Researcher: The target is the small subunit of molybdopterin converting factor from Streptosporangiales.

Target sequence: MSARPVMLVTFVLPSTLRHWVGDTSEVRVFAVADHRDTQPTLGGALDTLRRTHPSLEQRLRDDYGRIRRHINMFVCGENARRIGGLDCVLPPGAEVYVLPALA

Starting minibinder sequence: MIQELIKKAYRLLEKFLKNPKDVKAQTEHAKAMFELQEALSEVVKTPKQKELKSQVGKNHLRSVVNYDHGDVKEAVKDAKKAKKYLKELEKELN

Co-folded model of the target and the binder:
Amino acid sequence: MSARPVMLVTFVLPSTLRHWVGDTSEVRVFAVADHRDTQPTLGGALDTLRRTHPSLEQRLRDDYGRIRRHINMFVCGENARRIGGLDCVLPPGAEVYVLPALA
Amino acid sequence: MIQELIKKAYRLLEKFLKNPKDVKAQTEHAKAMFELQEALSEVVKTPKQKELKSQVGKNHLRSVVNYDHGDVKEAVKDAKKAKKYLKELEKELN
């Protein structure tokens, strides 16, 4: 099959971002892999989020597509910056926790 | 060394659990756990150690988010789960 892998990714949001998504704490998007034989990445999930929730995504990444310095994202309990940043491969059913940077 | 960060994480976690509504205690606990998680990335080697570290991180993050949303009881529950996995990880690091 030549279709690109797709997965449902859940962004878990801090209370300061809830009003951008109608008072829910979670936003779900379908992340599409870049190629048929790769898995979706954090960057891919954020690209979908930009299409479905552009105002929210602008709070998360800058105009150059980089995760803003005051935002940390965690995949499987790990800071995404340590495991490839936007190129971080997402496991099936991934939850991406979005938190303000503590320092 | 990693043992001093583990010791600090336990101390601040217990302080948080003793006074769960104290925001300063929660903040100090959360910061210490994040510092420990960063240091553990350099230390864990085996698949079991990595899985246990992941479980510590997942439960800690859930605790922080629940606390941020005002669910203090759930945040305490999650912090206790993170502690359980940290004790298991500590055994595997020996």

Modeller: All structures and effects on binding here are computed, not measured, and reflect how a structure predictor rates the interface.

Researcher: The first variant makes A25->L and H69->Q in the binder. A25, in helix 2, has no stable partner. H69, in helix 3, hydrogen-bonds to the target's L13 backbone and R18, and lies against S15, R18 and S25. What happens?

Modeller: The pair is predicted to weaken binding. Q69 keeps only the backbone bond, and L25 finds no partner. Losing the histidine ring's broad contact is the likely cause, though the two mutations are not separated.

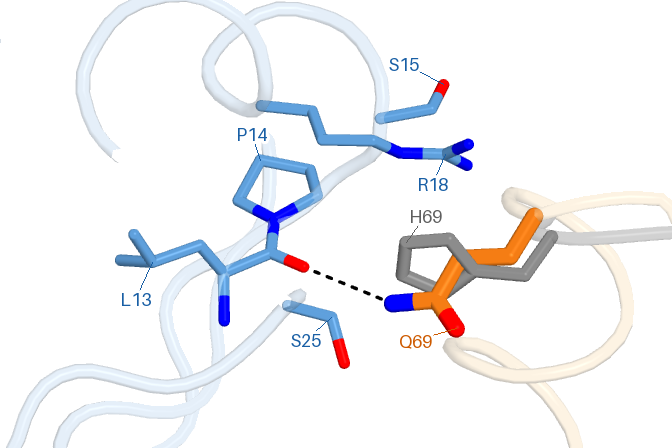
H69->Q is shown with the old side chain gray, the new one orange, and target residues L13, P14, S15, R18 and S25 blue. Here and below, any dashes link polar atoms that lie close in one sampled model; the discussion ignores those that don't recur across predictions.

Researcher: What about K58->F with D68->W, both in helix 3? K58 rests against target C76, while D68 hydrogen-bonds to the backbone and side chain of target S15.

Modeller: This variant is far inferior by the score, and the binder cannot be placed reliably. Tryptophan cannot accept hydrogen bonds as aspartate does, and either aromatic ring may be too bulky.

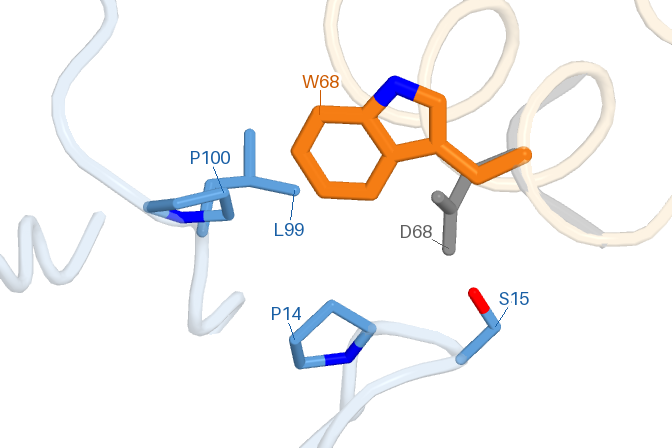
D68->W is overlaid on the parent's pose beside target P14, S15, L99 and P100.

Researcher: Suppose the binder takes K7->E and K53->L. K7, in helix 1, makes no lasting contact, and K53, in helix 3, forms a salt bridge with target E78.

Modeller: Predicted binding weakens. Neither new residue engages the target, and binder S54 loses its hydrogen bond to the target's C76 backbone. Removing the positive charge near E78 plausibly contributes.

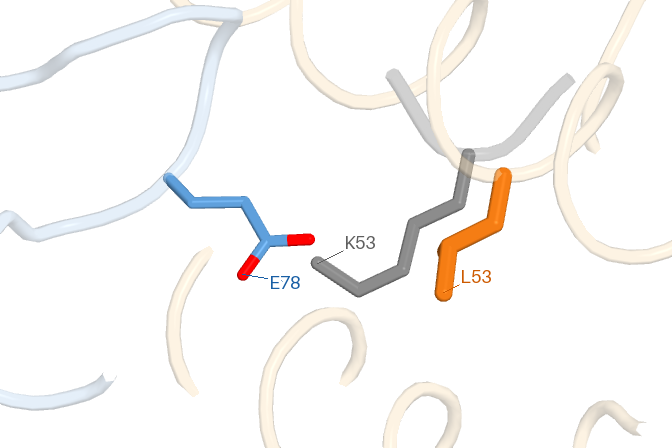
K53->L is shown with target E78.

Researcher: And K53->L paired with A25->L? Again, the lysine starts out bridged to target E78 and the alanine has no regular contact.

Modeller: It is also inferior by the score. Neither leucine settles against the target, and binder S54, L61 and H69 lose, respectively, the bond to target C76, the contact with G77 and the bond to R18. Both variants with K53->L suggest that the salt bridge is useful, though neither isolates it.

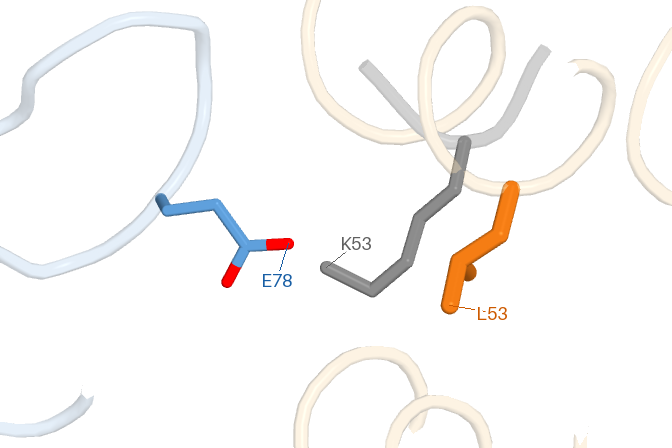
K53->L in this variant appears beside target E78.

Researcher: Binder V64, in helix 3, sits against target L99. What does V64->D do alone?

Modeller: It is predicted to weaken binding greatly, and no dependable arrangement of the complex emerges. A carboxylate beside leucine would probably have to shed water without gaining a polar partner.

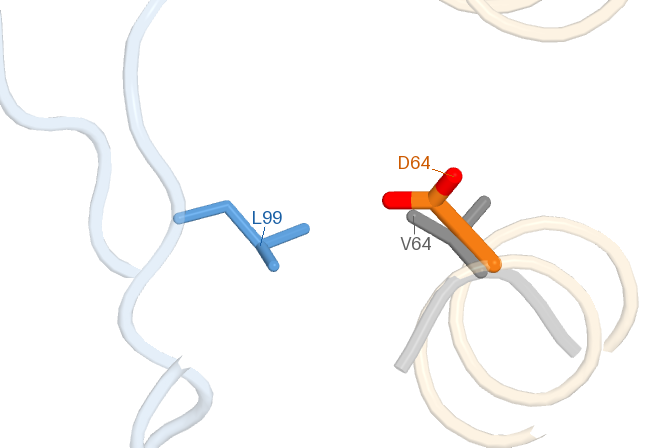
V64->D is shown next to target L99.

Researcher: Consider S41->Q with L61->A. Binder S41, in helix 2, only grazes target E78 and R82. L61, in helix 3, contacts target F74, G77 and Y97.

Modeller: This pair is predicted to strengthen binding greatly, and the variant becomes the parent sequence. Q41 remains a marginal contact, while A61 keeps F74 and Y97 but leaves G77. Binder A30, F34 and R62 gain contacts with target L102, L99 and Y97, respectively, although V64 leaves target L99 and H69 loses its bond to target R18. A smaller residue at 61 may let both helices settle more snugly, but Q41 could also contribute.

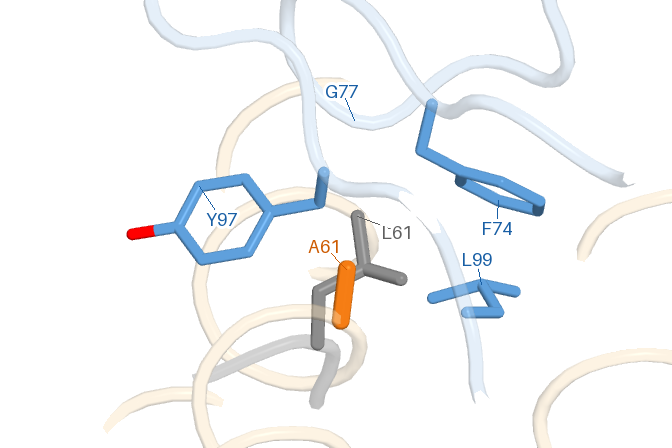
L61->A is shown among target F74, G77, Y97 and L99.

Researcher: What if A61->L restores the leucine, alongside E51->R? A61 touches target F74 and Y97, and E51, also in helix 3, has no persistent partner.

Modeller: By the score, that is far inferior to the new parent sequence. R51 stays unengaged. L61 regains target G77, but the contacts just gained by binder A30, F34 and R62 vanish. Since Q41 is still present, this supports a small side chain at 61, with the caveat that position 51 changes too.

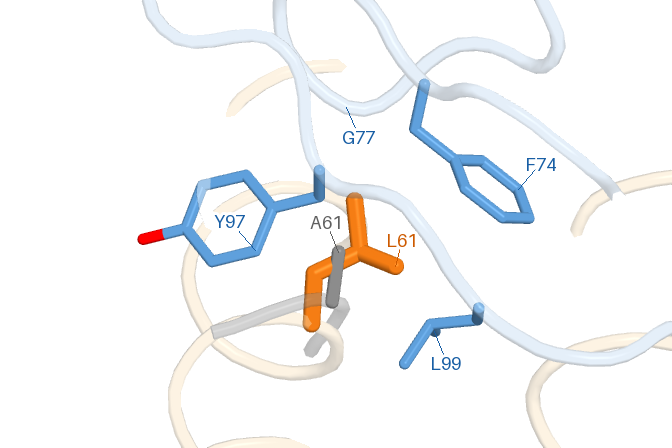
A61->L is shown among target F74, G77, Y97 and L99.

Researcher: Binder S54, in helix 3, hydrogen-bonds to the backbone of target C76. How does S54->R fare?

Modeller: It is superior by the score and joins the parent sequence. In place of the backbone bond, R54 lies along target E78 and forms a salt bridge with it, while binder E38 gains a hydrogen bond to target N79. Arginine's length and positive charge appear to suit this acidic loop residue.

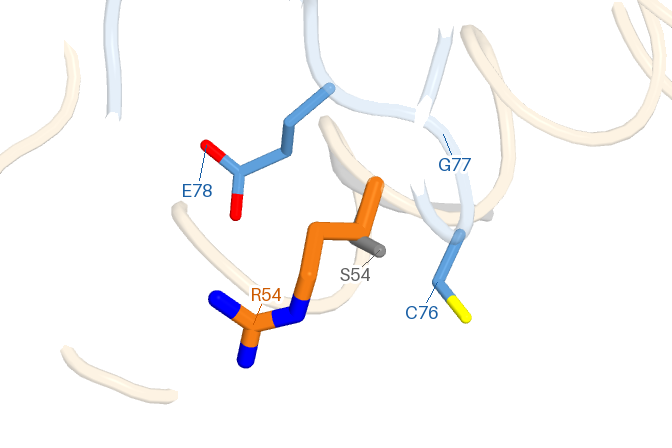
S54->R is shown with target C76, G77 and E78.

Researcher: Next are K31->R and V64->R. In the current parent sequence, K31 in helix 2 leans on target L102, and V64 on target P100.

Modeller: Together they are predicted to weaken binding sharply, despite new contacts. R31 hydrogen-bonds to the target's L102 backbone, and R64 bonds to the P100 backbone while touching L99 and L102. However, binder F34 loses target F74, L99 and L102. The arginines may be displacing nonpolar packing that is worth more than their hydrogen bonds.

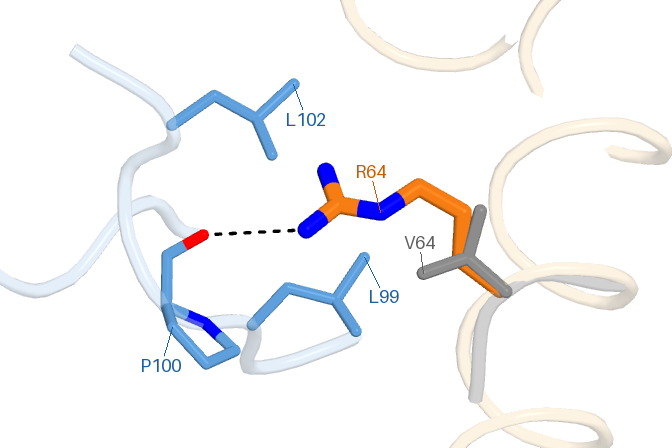
V64->R is shown beside target L99, P100 and L102.

Researcher: How about G57->K and K58->H in helix 3? G57 only skims target F74 and G77, and K58 now just brushes target C76, G77 and E95.

Modeller: The result is far inferior by the score, with the binder's position left uncertain. Glycine may mark a spot with little room for a side chain, but the histidine could equally be responsible.

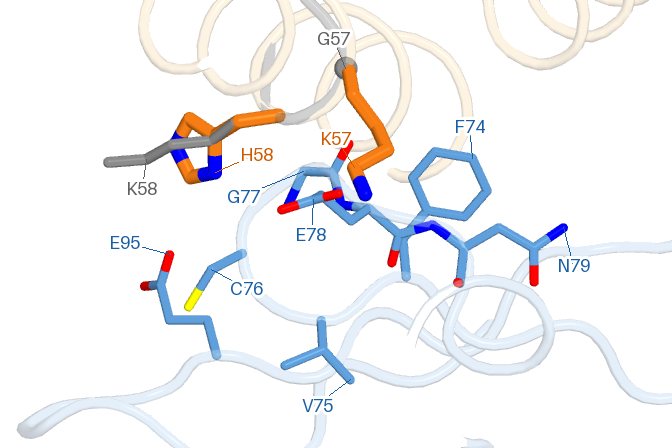
G57->K and K58->H are overlaid on the parent's pose near target F74, V75, C76, G77, E78, N79 and E95.

Researcher: V64->A trims the binder side chain that meets target P100. What follows?

Modeller: Modelled binding weakens greatly. A64 hardly reaches target L99. Binder V65 and H69 pick up target L99 and P14, but A30 loses target L102, F34 loses L99, and E38 loses its bond to N79. Valine's branches probably help seat the binder, with effects extending to helix 2.

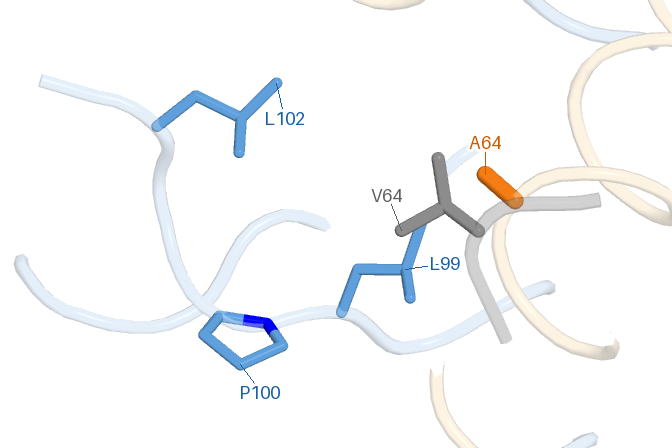
V64->A is shown with target L99, P100 and L102.

Researcher: And K58->Y by itself, replacing the lysine that lightly touches target C76, G77 and E95?

Modeller: That is far inferior by the score and yields no trustworthy complex. The lysine's faint contacts do not explain so large an effect. Its flexibility, or its charge near target E95, may matter.

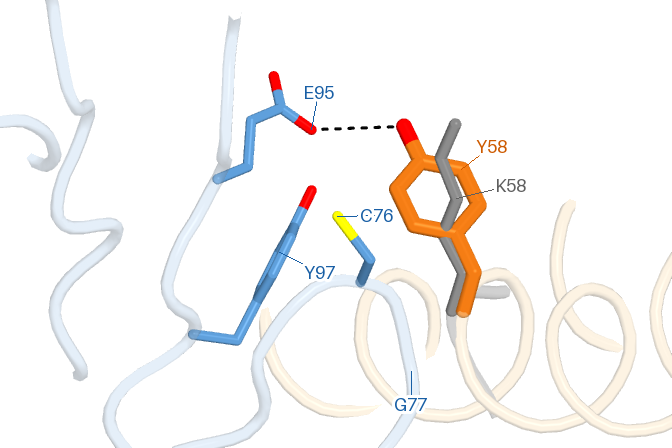
K58->Y is shown near target C76, G77, E95 and Y97.

Researcher: Binder Q41 is only just in reach of target E78 and R82. What does Q41->K do?

Modeller: It is predicted to weaken binding severely, leaving the docking unresolved. A positive charge might repel target R82 or disturb its salt bridge with binder E38, a problem that neutral serine and glutamine would avoid.

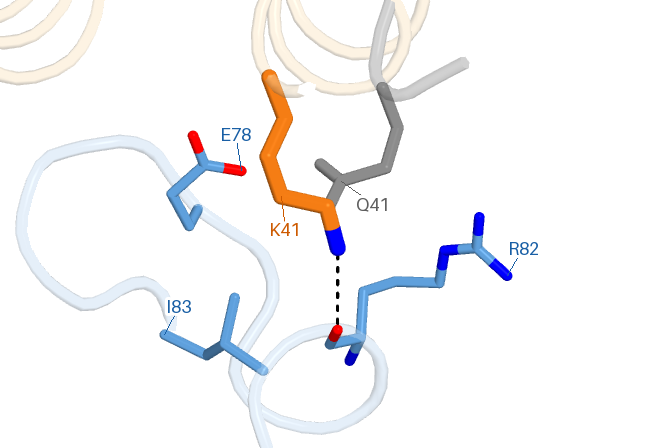
Q41->K is shown with target E78, R82 and I83.

Researcher: Take A30->K with K58->R. Binder A30, in helix 2, nestles against target L102, and K58 has its glancing contacts with target C76, G77 and E95.

Modeller: This variant is much inferior by the score. R58 does form a salt bridge with E95, but K30 has no stable contact, and binder K31, A61 and V64 lose target L102, F74 and P100, respectively. A long, charged residue at 30 may fit poorly against leucine, or the new bridge may pull the binder out of place.

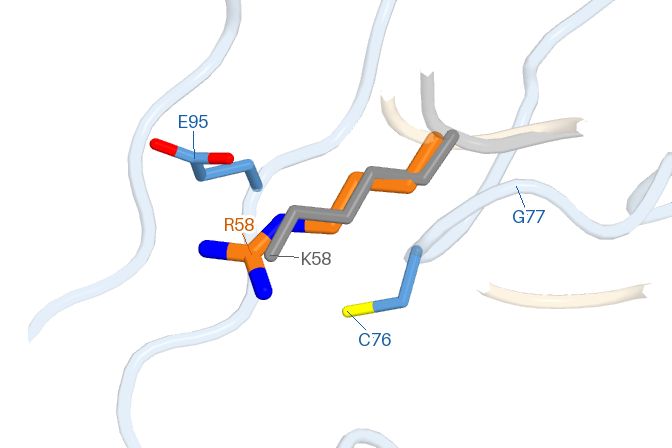
K58->R is shown beside target C76, G77 and E95.

Researcher: What of V64->Q with H69->E? V64 contacts target P100, while H69 bonds to the target's L13 backbone and rests against S15, R18 and S25.

Modeller: Binding is expected to weaken greatly, and no convincing placement is found. Glutamine brings a polar group to a nonpolar patch, and glutamate replaces the ring with a negative charge beside binder D68. Either could account for it.

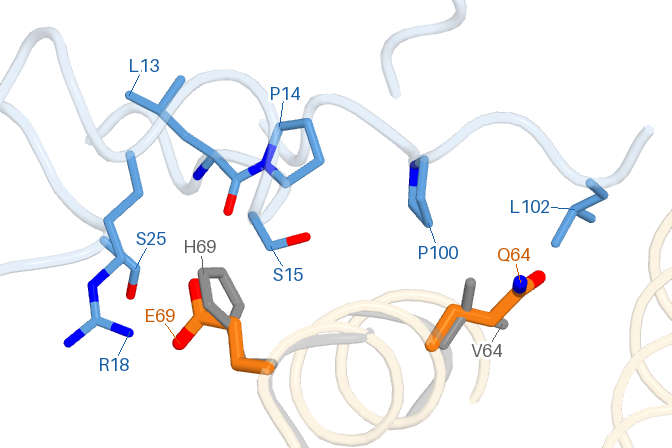
H69->E and V64->Q are overlaid on the parent's pose with target L13, P14, S15, R18, S25, P100 and L102.

Researcher: In helix 2, T27 grazes target L102 and A30 sits against it. How do T27->I and A30->V compare?

Modeller: They are far inferior by the score. V30 keeps L102, I27 makes no consistent contact, and binder F34 loses target L99 and L102. The extra bulk may hold that loop away from F34, so greater hydrophobicity need not mean better packing.

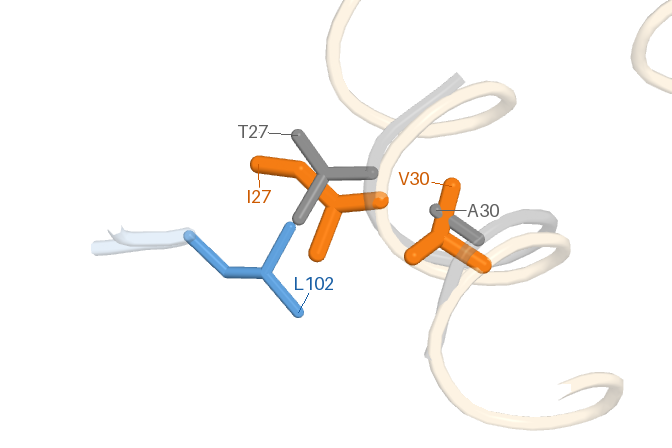
A30->V and T27->I are shown with target L102.

Researcher: Now V64->M and D68->H. Both original residues touch target P100, and D68 also has its hydrogen bonds to target S15.

Modeller: The prediction is much weaker binding, without a credible bound structure. Histidine probably cannot reproduce aspartate's hold on S15, and methionine may be too long, but their effects cannot be told apart.

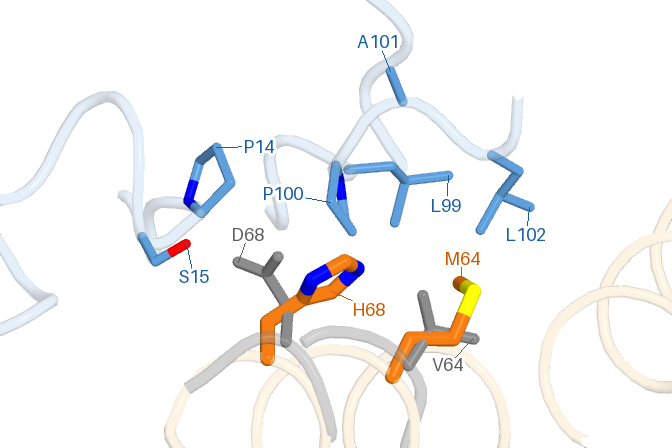
D68->H and V64->M are overlaid on the parent's pose near target P14, S15, L99, P100, A101 and L102.

Researcher: D68->E keeps the charge of the binder residue that bonds to target S15 and touches P100. What is the outcome?

Modeller: Even this is far inferior by the score, and the binding geometry becomes uncertain. Glutamate is just one methylene longer, which suggests that the site depends on aspartate's exact reach and that charge alone is insufficient.

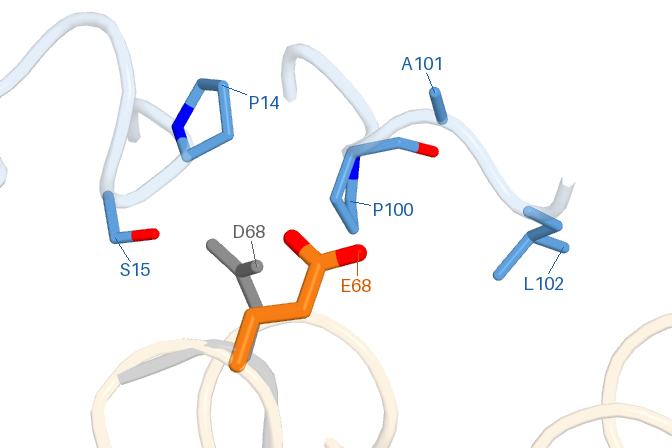
D68->E is overlaid on the parent's pose beside target P14, S15, P100, A101 and L102.

Researcher: And V64->F, putting an aromatic ring where the binder's valine meets target P100?

Modeller: It is predicted to weaken binding substantially. F64 touches target L99, P100 and L102, but binder A30 loses L102, E38 loses its bond to target N79, and R54 loses its salt bridge with target E78. The ring seems to gain local contact by shifting the rest of the interface.

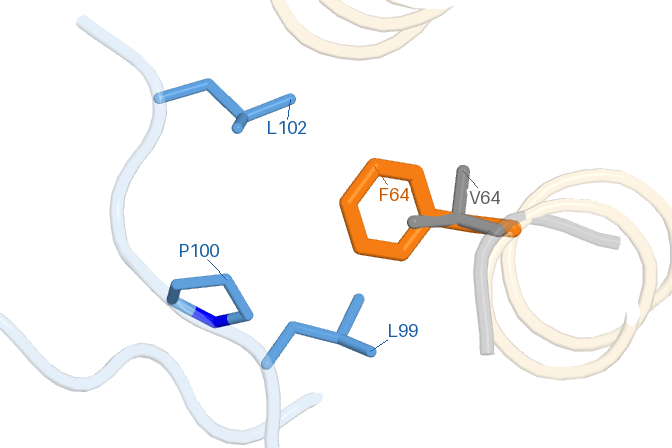
V64->F is shown among target L99, P100 and L102.

Researcher: Which design is best overall?

Modeller: The one carrying S41->Q, S54->R and L61->A. It is far superior to the start by the score, and its interface is predicted with confidence.

Final sequence: MIQELIKKAYRLLEKFLKNPKDVKAQTEHAKAMFELQEALQEVVKTPKQKELKRQVGKNHARSVVNYDHGDVKEAVKDAKKAKKYLKELEKELN

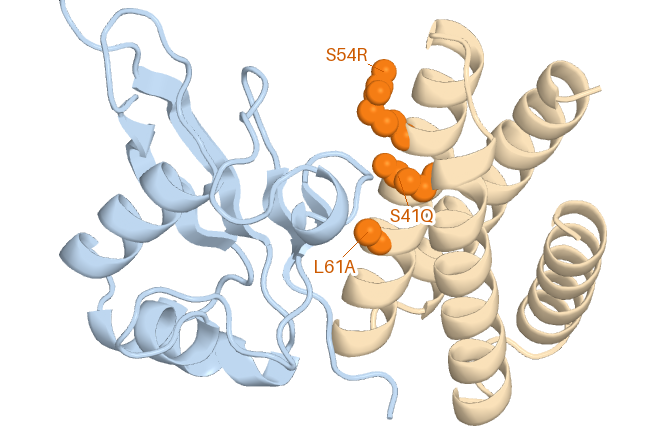
The final complex is shown with the target pale blue, the binder pale orange, and the side chains that differ from the start as orange spheres.

Researcher: What does this target want from a binder?

Modeller: The predictions favor a closely sized nonpolar fit over the target's F74, Y97, L99, P100 and L102. On the binder, that means aromatic F34, small residues at 30 and 61, and valines at 64 and 65, supported by the long side chains of K31 and R62. Position 64 looks especially selective, since smaller, larger and acidic replacements each weaken predicted binding on their own.

Around that patch, they favor matched polar partners: a short carboxylate at 68 for target S15, histidine at 69 for the L13 backbone and its surroundings, arginine at 54 for target E78, and glutamate at 38 for target N79 and R82. They also favor keeping lysine at 58 and a neutral residue at 41 and, less certainly, glycine at 57. They argue against adding bulk at 30, 61, 64 or 68, and against gaining a local contact at the expense of packing elsewhere, particularly that of binder F34.